Q: The target is a HEAT repeat domain-containing protein from Cyanobacteriota: MLSLSFDEIAQLKSQLADYPDAVSALQEIEDCDGDVEDAALSLALRAGLEPDTNEAWLSGFAKRYRHILCQQGFRQDIQANRLVGIVNHLTQDTSCPSLLAAPVSIYVYKQGIDQFCHSFDNSRV

The starting nanobody, numbered sequentially along its chain, is: QLQLVESGGGLVQAGGSMRLSCAASRNIENDSVGWHRQAPGKQRELVAKIFKDYTNYADSVKGRFTISRDNTKNTVYLQMNSLKVEDTAVYYCAAITMSDGNMYWGQGTQVTVSS

Here is the predicted structure of the unmutated complex.
Amino acid sequence: MLSLSFDEIAQLKSQLADYPDAVSALQEIEDCDGDVEDAALSLALRAGLEPDTNEAWLSGFAKRYRHILCQQGFRQDIQANRLVGIVNHLTQDTSCPSLLAAPVSIYVYKQGIDQFCHSFDNSRV
Amino acid sequence: QLQLVESGGGLVQAGGSMRLSCAASRNIENDSVGWHRQAPGKQRELVAKIFKDYTNYADSVKGRFTISRDNTKNTVYLQMNSLKVEDTAVYYCAAITMSDGNMYWGQGTQVTVSS
């Protein structure tokens, strides 16, 4: 179960304070008692998406952005829990809804960027 | 638009069992439904979740609690076994509806585990 503590939510709200949709996403996670996956389902519906009705939806959604998130610069940022640049890039330069940029980034951070990118690195052979 | 009513709480001795029920005002078969709890002086926490065929549990309750659903009764259950004093809390049923993405909460039921 992908979960954020209250302290983790507060730290991320501070980091992402200039991004209203990221703050809204973190508030939804807080309202779901730290459940990032449930919050992402709720946020996807608000963004006009039709998420698959299963717990693994956020994992599958995040994989759409592997080719971006697994670039060297973003890997270093994710490893350091620096999500501002990634959230900004996902919202401005991709099809990712702004409400989902923080949940995607958090998922990859919590899973671990090397593990998230492992199958992407192998498939590029 | 969705009403949730918890029942089944009360006083139980440590090591005992209890089943909580969450009755929904309509079919919730396709919604994410969970049990949350808030112990005195603590933040509310997710305890168990059921969504389609997926169930998940907090580490503190794995192997002791079981979430299940009866779609013919629009009811979600939490079977709580091997109860500990630490399980004492108000237990809330909550659902995220897949029709509108909103989260709906019940009023809660008190569970008190005495040593």

A: All structures and effects on binding discussed here are computed, not measured.

Q: The binder's M98, in CDR3, rests against target L41, L45 and T53. Is M98→F expected to increase affinity?

A: No, a large decrease is expected. No reliable bound structure emerges, but a rigid ring may fit this largely nonpolar patch less well than flexible methionine.

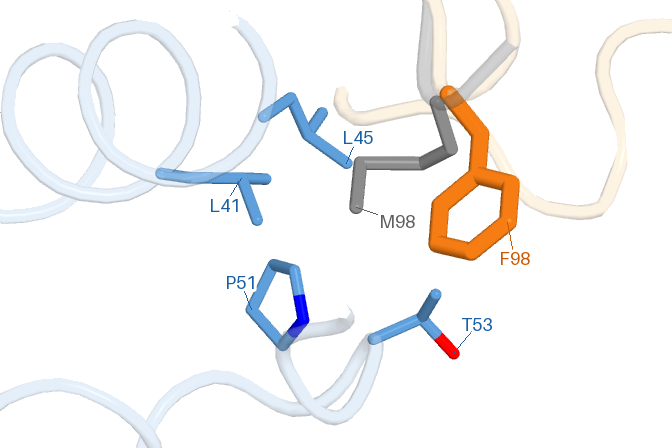
M98→F is shown with the old side chain gray, the new one orange, and target L41, L45, P51 and T53 blue. Each close-up shows one of several predicted models, with close polar atoms joined by dashes; a bond that most other predictions lack is treated as absent in the text.

Q: In CDR2, F51 touches target L41, T53 and N54, and Y54 touches target E55. Is the binder worse after F51→Y with Y54→F?

A: Yes, it is predicted to bind far worse, with no dependable pose. One ring gains a hydroxyl as the other loses one, and this candidate cannot separate their effects.

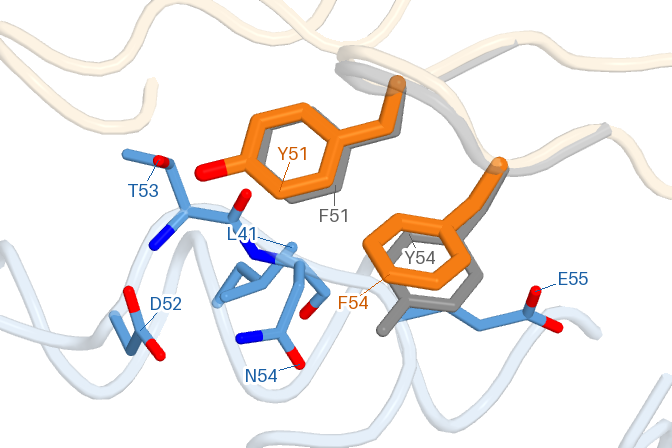
F51→Y and Y54→F are laid onto the earlier pose, near target L41, T53, N54 and E55.

Q: I96, in CDR3, lies against target D38. Does I96→Y tighten or loosen the modelled complex?

A: It loosens it greatly, leaving the binder's placement uncertain. Tyrosine is probably too bulky so close to the target's helix.

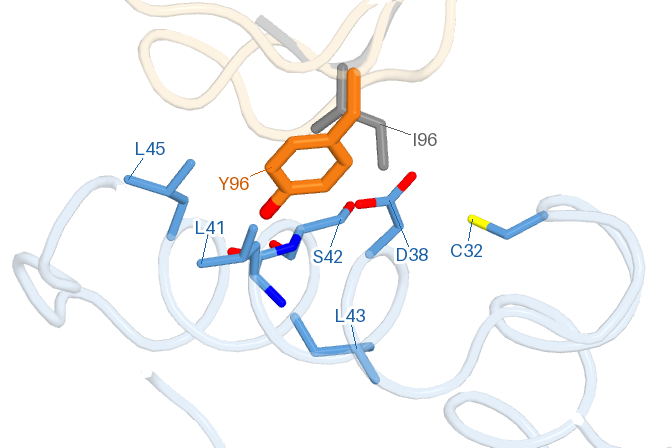
I96→Y is overlaid on the earlier pose, by target D38, L41 and S42.

Q: Is Y54→R, replacing the binder's ring beside target E55, expected to raise affinity?

A: No, a steep fall is expected. Arginine could in principle pair with glutamate, but no trustworthy structure supports that. A nearby opposite charge is apparently not enough.

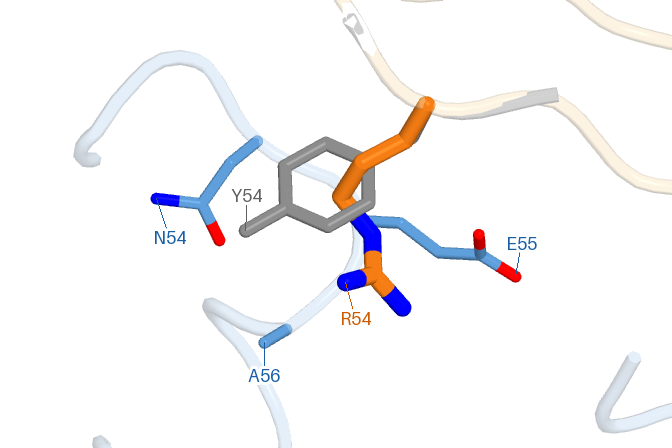
Y54→R is placed on the earlier pose, beside target N54, E55 and A56.

Q: K52, in CDR2, touches target T53, as does M98 on its leucine patch. Is the binder worse after K52→E with M98→Y?

A: Yes, predicted binding is far worse, and the pose is unresolved. A ring at 98 may again fit badly, though an added negative charge facing this acidic target could also hurt.

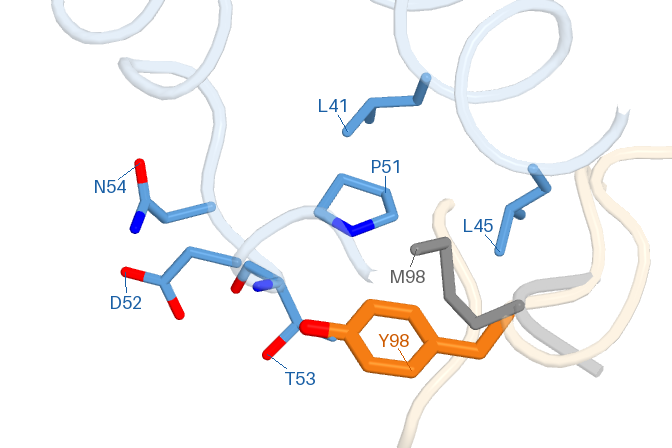
M98→Y is laid onto the earlier pose, among target L41, L45, P51 and T53.

Q: Y54→G removes the binder side chain that leans on target E55. Does the modelled complex tighten or loosen?

A: It tightens, making this the best design so far. G54 has no steady target contact, but the binder's N30 gains a backbone hydrogen bond to target T53, and its K49 now presses against target D35. F51 stops packing against target L41, and K52 against target T53. Removing the ring may let the loops settle differently.

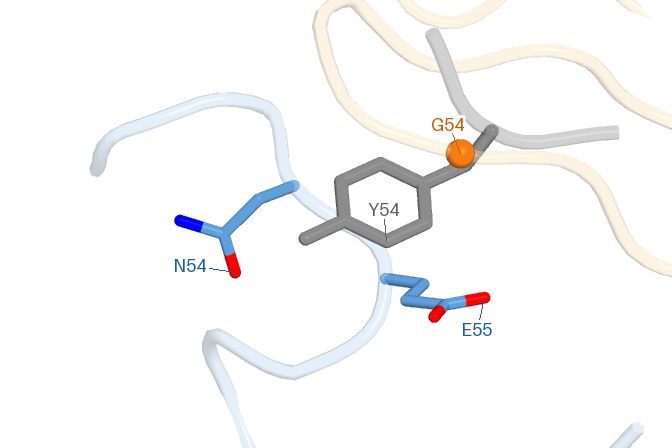
Y54→G is shown beside target N54 and E55.

Q: With G54 carried forward, is N56→G expected to increase affinity? This CDR2 asparagine touches target M1.

A: No, a large decrease is expected, with no convincing bound arrangement. Glycines at both 54 and 56 may leave the loop too floppy, with little to offer the target.

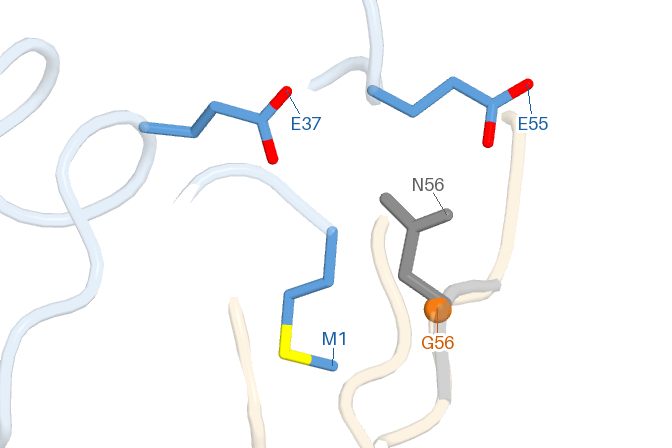
N56→G is overlaid on the earlier pose, near target M1, E37 and E55.

Q: F51 now touches target T53, N54 and E55, while M98 touches target L41, L45, P51 and T53. Is a binder with F51→T and M98→N worse than the best design so far?

A: Yes, far worse by prediction, and its contacts cannot be assigned. Smaller polar side chains probably give up nonpolar packing, though neither swap can be blamed alone.

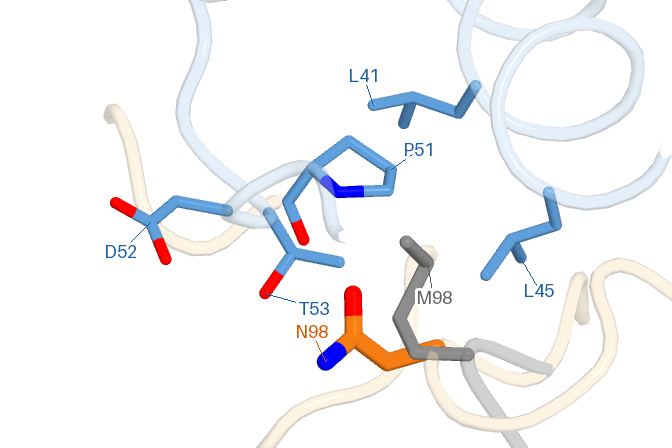
M98→N is placed on the earlier pose, by target L41, L45, P51 and T53.

Q: G101, in CDR3, hydrogen-bonds through its backbone to target S42. Does G101→D tighten or loosen the computed complex?

A: It loosens it sharply, and no clear pose remains. An added side chain may obstruct the backbone's close approach or disfavor a turn that glycine makes easily.

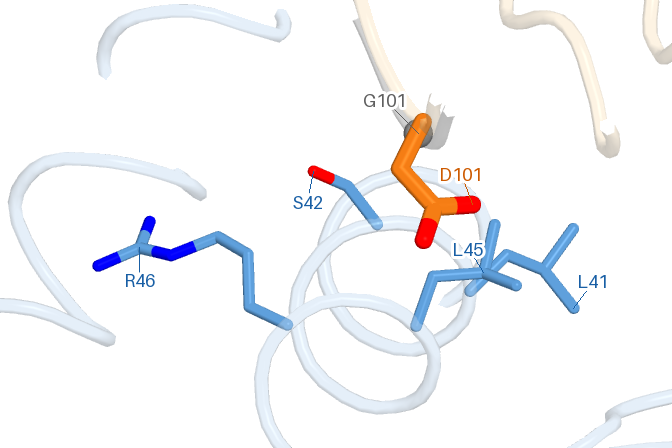
G101→D is laid onto the earlier pose, near target S42, L45 and R46.

Q: S32, in CDR1, hydrogen-bonds to target D38. Is S32→K expected to increase affinity?

A: No, a decrease is expected. The lysine forms salt bridges with target D38 and E55 and lies against D38 and L41. However, the binder loses N30's hydrogen bond to target T53, K49's packing against target D35 and F51's against target N54. Fitting in the longer side chain seems to cost more than the charge pairs return.

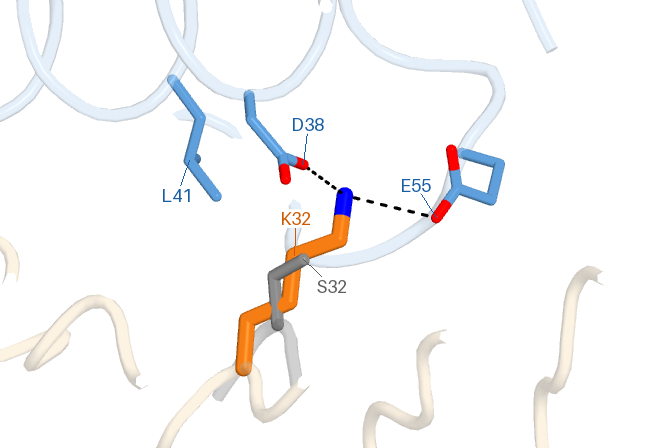
S32→K is shown with target D38, L41 and E55.

Q: N30, also in CDR1, makes that backbone hydrogen bond to target T53. Is the binder worse after N30→Y?

A: Yes, it is predicted to bind much worse, with no reliable placement. A backbone bond depends on loop shape, which a large ring might disturb.

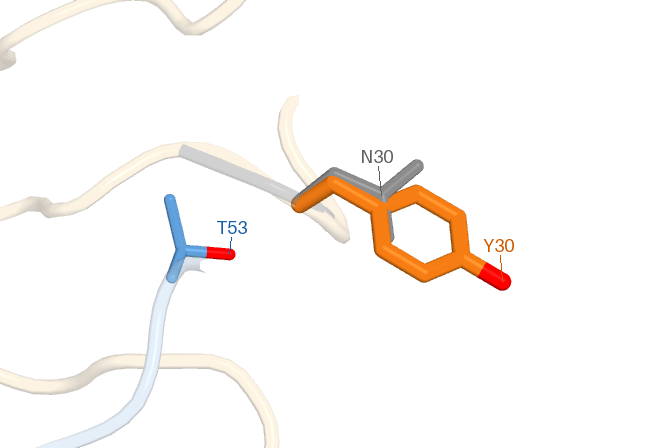
N30→Y is overlaid on the earlier pose, beside target T53.

Q: The binder's K52 hydrogen-bonds with target T53, backbone to backbone, and G101 bonds to target S42. Do K52→L and G101→V together tighten or loosen the modelled complex?

A: They loosen it greatly, leaving the contacts uncertain. Branched valine may crowd position 101, consistent with the aspartate result, but losing the lysine could contribute.

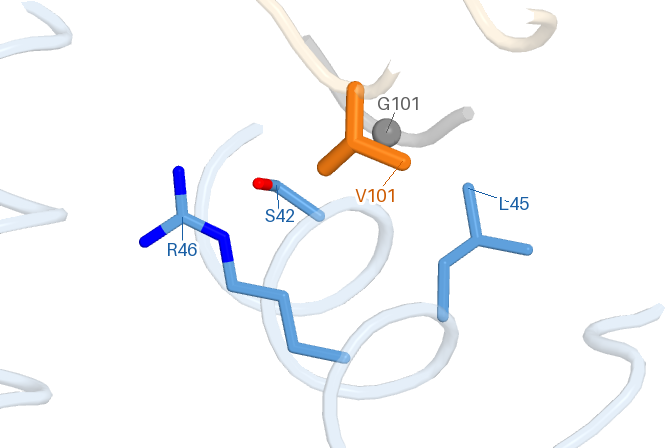
G101→V is shown near target S42, L45 and R46.

Q: D100, in CDR3, has no lasting contact with the target. Is D100→E expected to raise affinity?

A: No, a large drop is expected, and the binder finds no dependable pose. The charge is unchanged and the side chain only one carbon longer; the contacts do not explain this result.

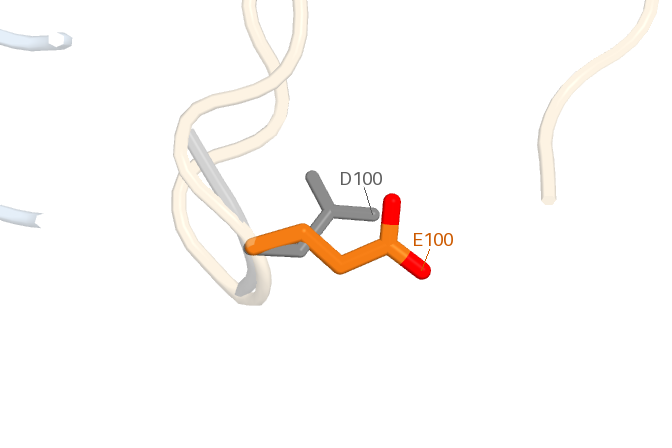
D100→E is shown with no target residue close enough to draw.

Q: M98 still lies on target L41, L45, P51 and T53. Is the binder worse after M98→F, now that it carries G54?

A: Yes, predicted binding is again far worse, without a trustworthy structure. Phenylalanine does badly in both backgrounds, suggesting that this patch selects for shape as well as nonpolar character.

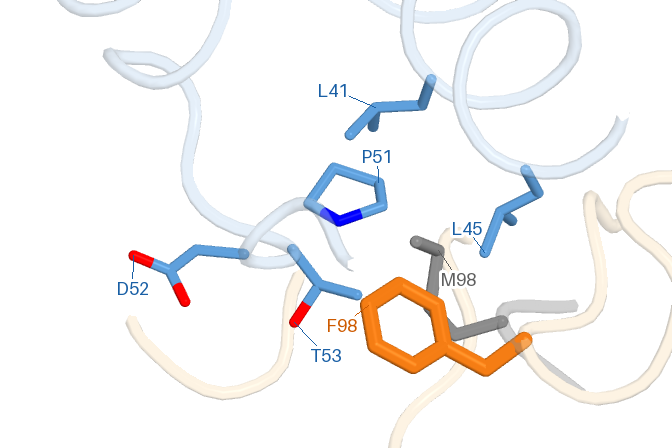
M98→F is shown among target L41, L45, P51, D52 and T53.

Q: The binder's G54 has no steady partner, and its N56 touches target M1. Does G54→Y with N56→G tighten or loosen the modelled complex?

A: It tightens it, and this candidate becomes the best design so far. Y54 hydrogen-bonds to the backbone of target M1 and rests against M1 and E55, while G56 only grazes M1. F51 regains target L41, and N30 loses its bond to target T53.

This sequence is simply the start with N56→G, so that swap is predicted to help alongside Y54 but hurt alongside G54. Removing the asparagine probably gives the tyrosine room to reach target M1.

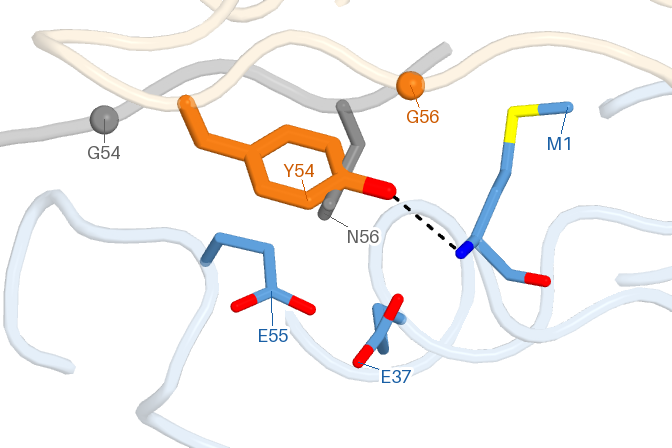
G54→Y and N56→G are shown with target M1, E37 and E55.

Q: In this design, K52 just brushes target T53, and M98 touches target L41 and T53. Is K52→T with M98→S expected to increase affinity?

A: No, a large decrease is expected, with the pose unresolved. Serine is probably too short and polar to cover target L41, though its effect is not isolated from the swap at 52.

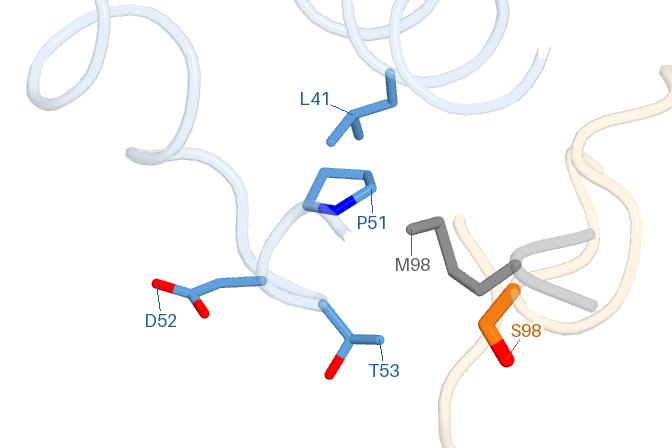
M98→S is placed on the earlier pose, near target L41, P51, D52 and T53.

Q: F51 sits against target L41, T53, N54 and E55. Is the binder worse after F51→Y alone?

A: Yes, it is predicted to bind far worse, and no convincing complex forms. The only difference is a hydroxyl, which may lack room or be buried without a hydrogen-bond partner.

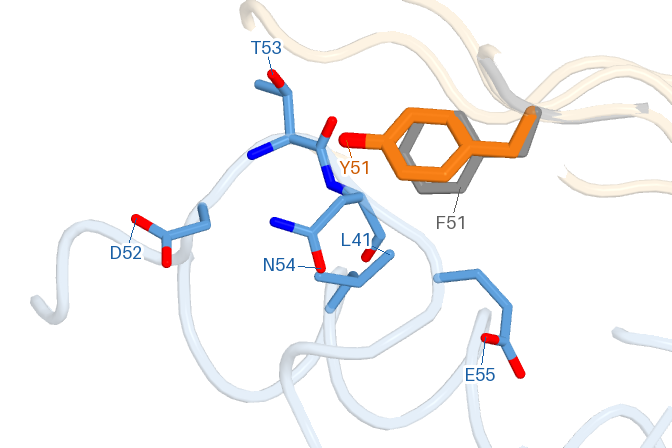
F51→Y is laid onto the earlier pose, among target L41, T53, N54 and E55.

Q: T97, in CDR3, makes only glancing contact with target L45. Does T97→A tighten or loosen the computed complex?

A: It tightens it, and the swap is kept. A97 also only skims target L45, so the contacts do not account for the gain. A smaller residue might help the neighboring I96 and M98 settle.

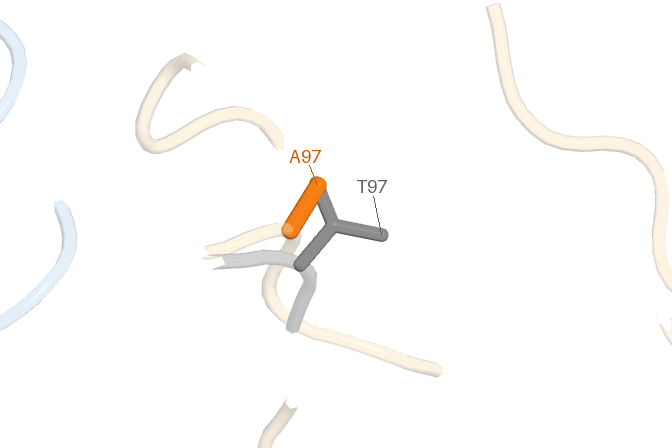
T97→A is shown with no target residue near enough to draw.

Q: Which design comes out best overall?

A: The one carrying N56→G and T97→A, predicted to bind far better than the start and with a confidently modelled interface: QLQLVESGGGLVQAGGSMRLSCAASRNIENDSVGWHRQAPGKQRELVAKIFKDYTGYADSVKGRFTISRDNTKNTVYLQMNSLKVEDTAVYYCAAIAMSDGNMYWGQGTQVTVSS

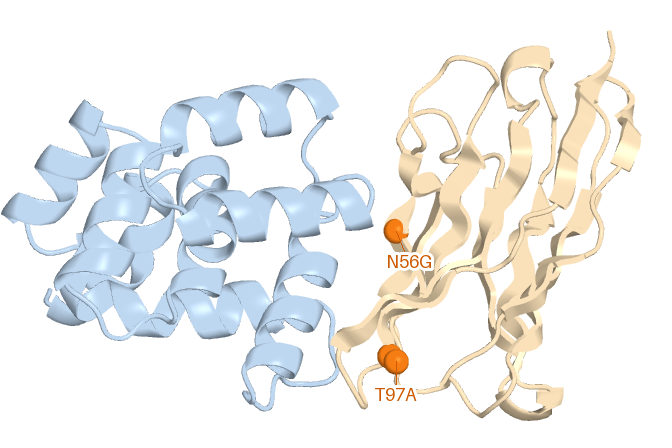
The whole complex is shown with the target pale blue, the binder pale orange, and the N56→G and T97→A positions as orange spheres.

Q: What does this target want from a binder?

A: The predictions favor positive and polar side chains at particular spots along its acidic surface. The binder's K49 forms salt bridges with target D35, E37 and D38, and its S32 hydrogen-bonds to D38. Framework R44 and H36 hold target D33 by a salt bridge and a hydrogen bond, respectively. Of these, only S32 is varied, so the others' importance is inferred from structure.

They also favor closely fitted nonpolar groups: phenylalanine at 51 and methionine at 98 against target L41 and T53, and isoleucine at 96 against target D38 and S42. Glycine suits 101, where the backbone meets target S42. Tyrosine at 54 does best paired with glycine at 56, and alanine is preferred to threonine at 97.

They disfavor rings at 30, 96 and 98, a hydroxyl on the ring at 51, glycines at both 54 and 56, glutamate at 100 and aspartate at 101. Lysine at 32 and arginine at 54 also lower predicted affinity, despite the target's acidic residues nearby.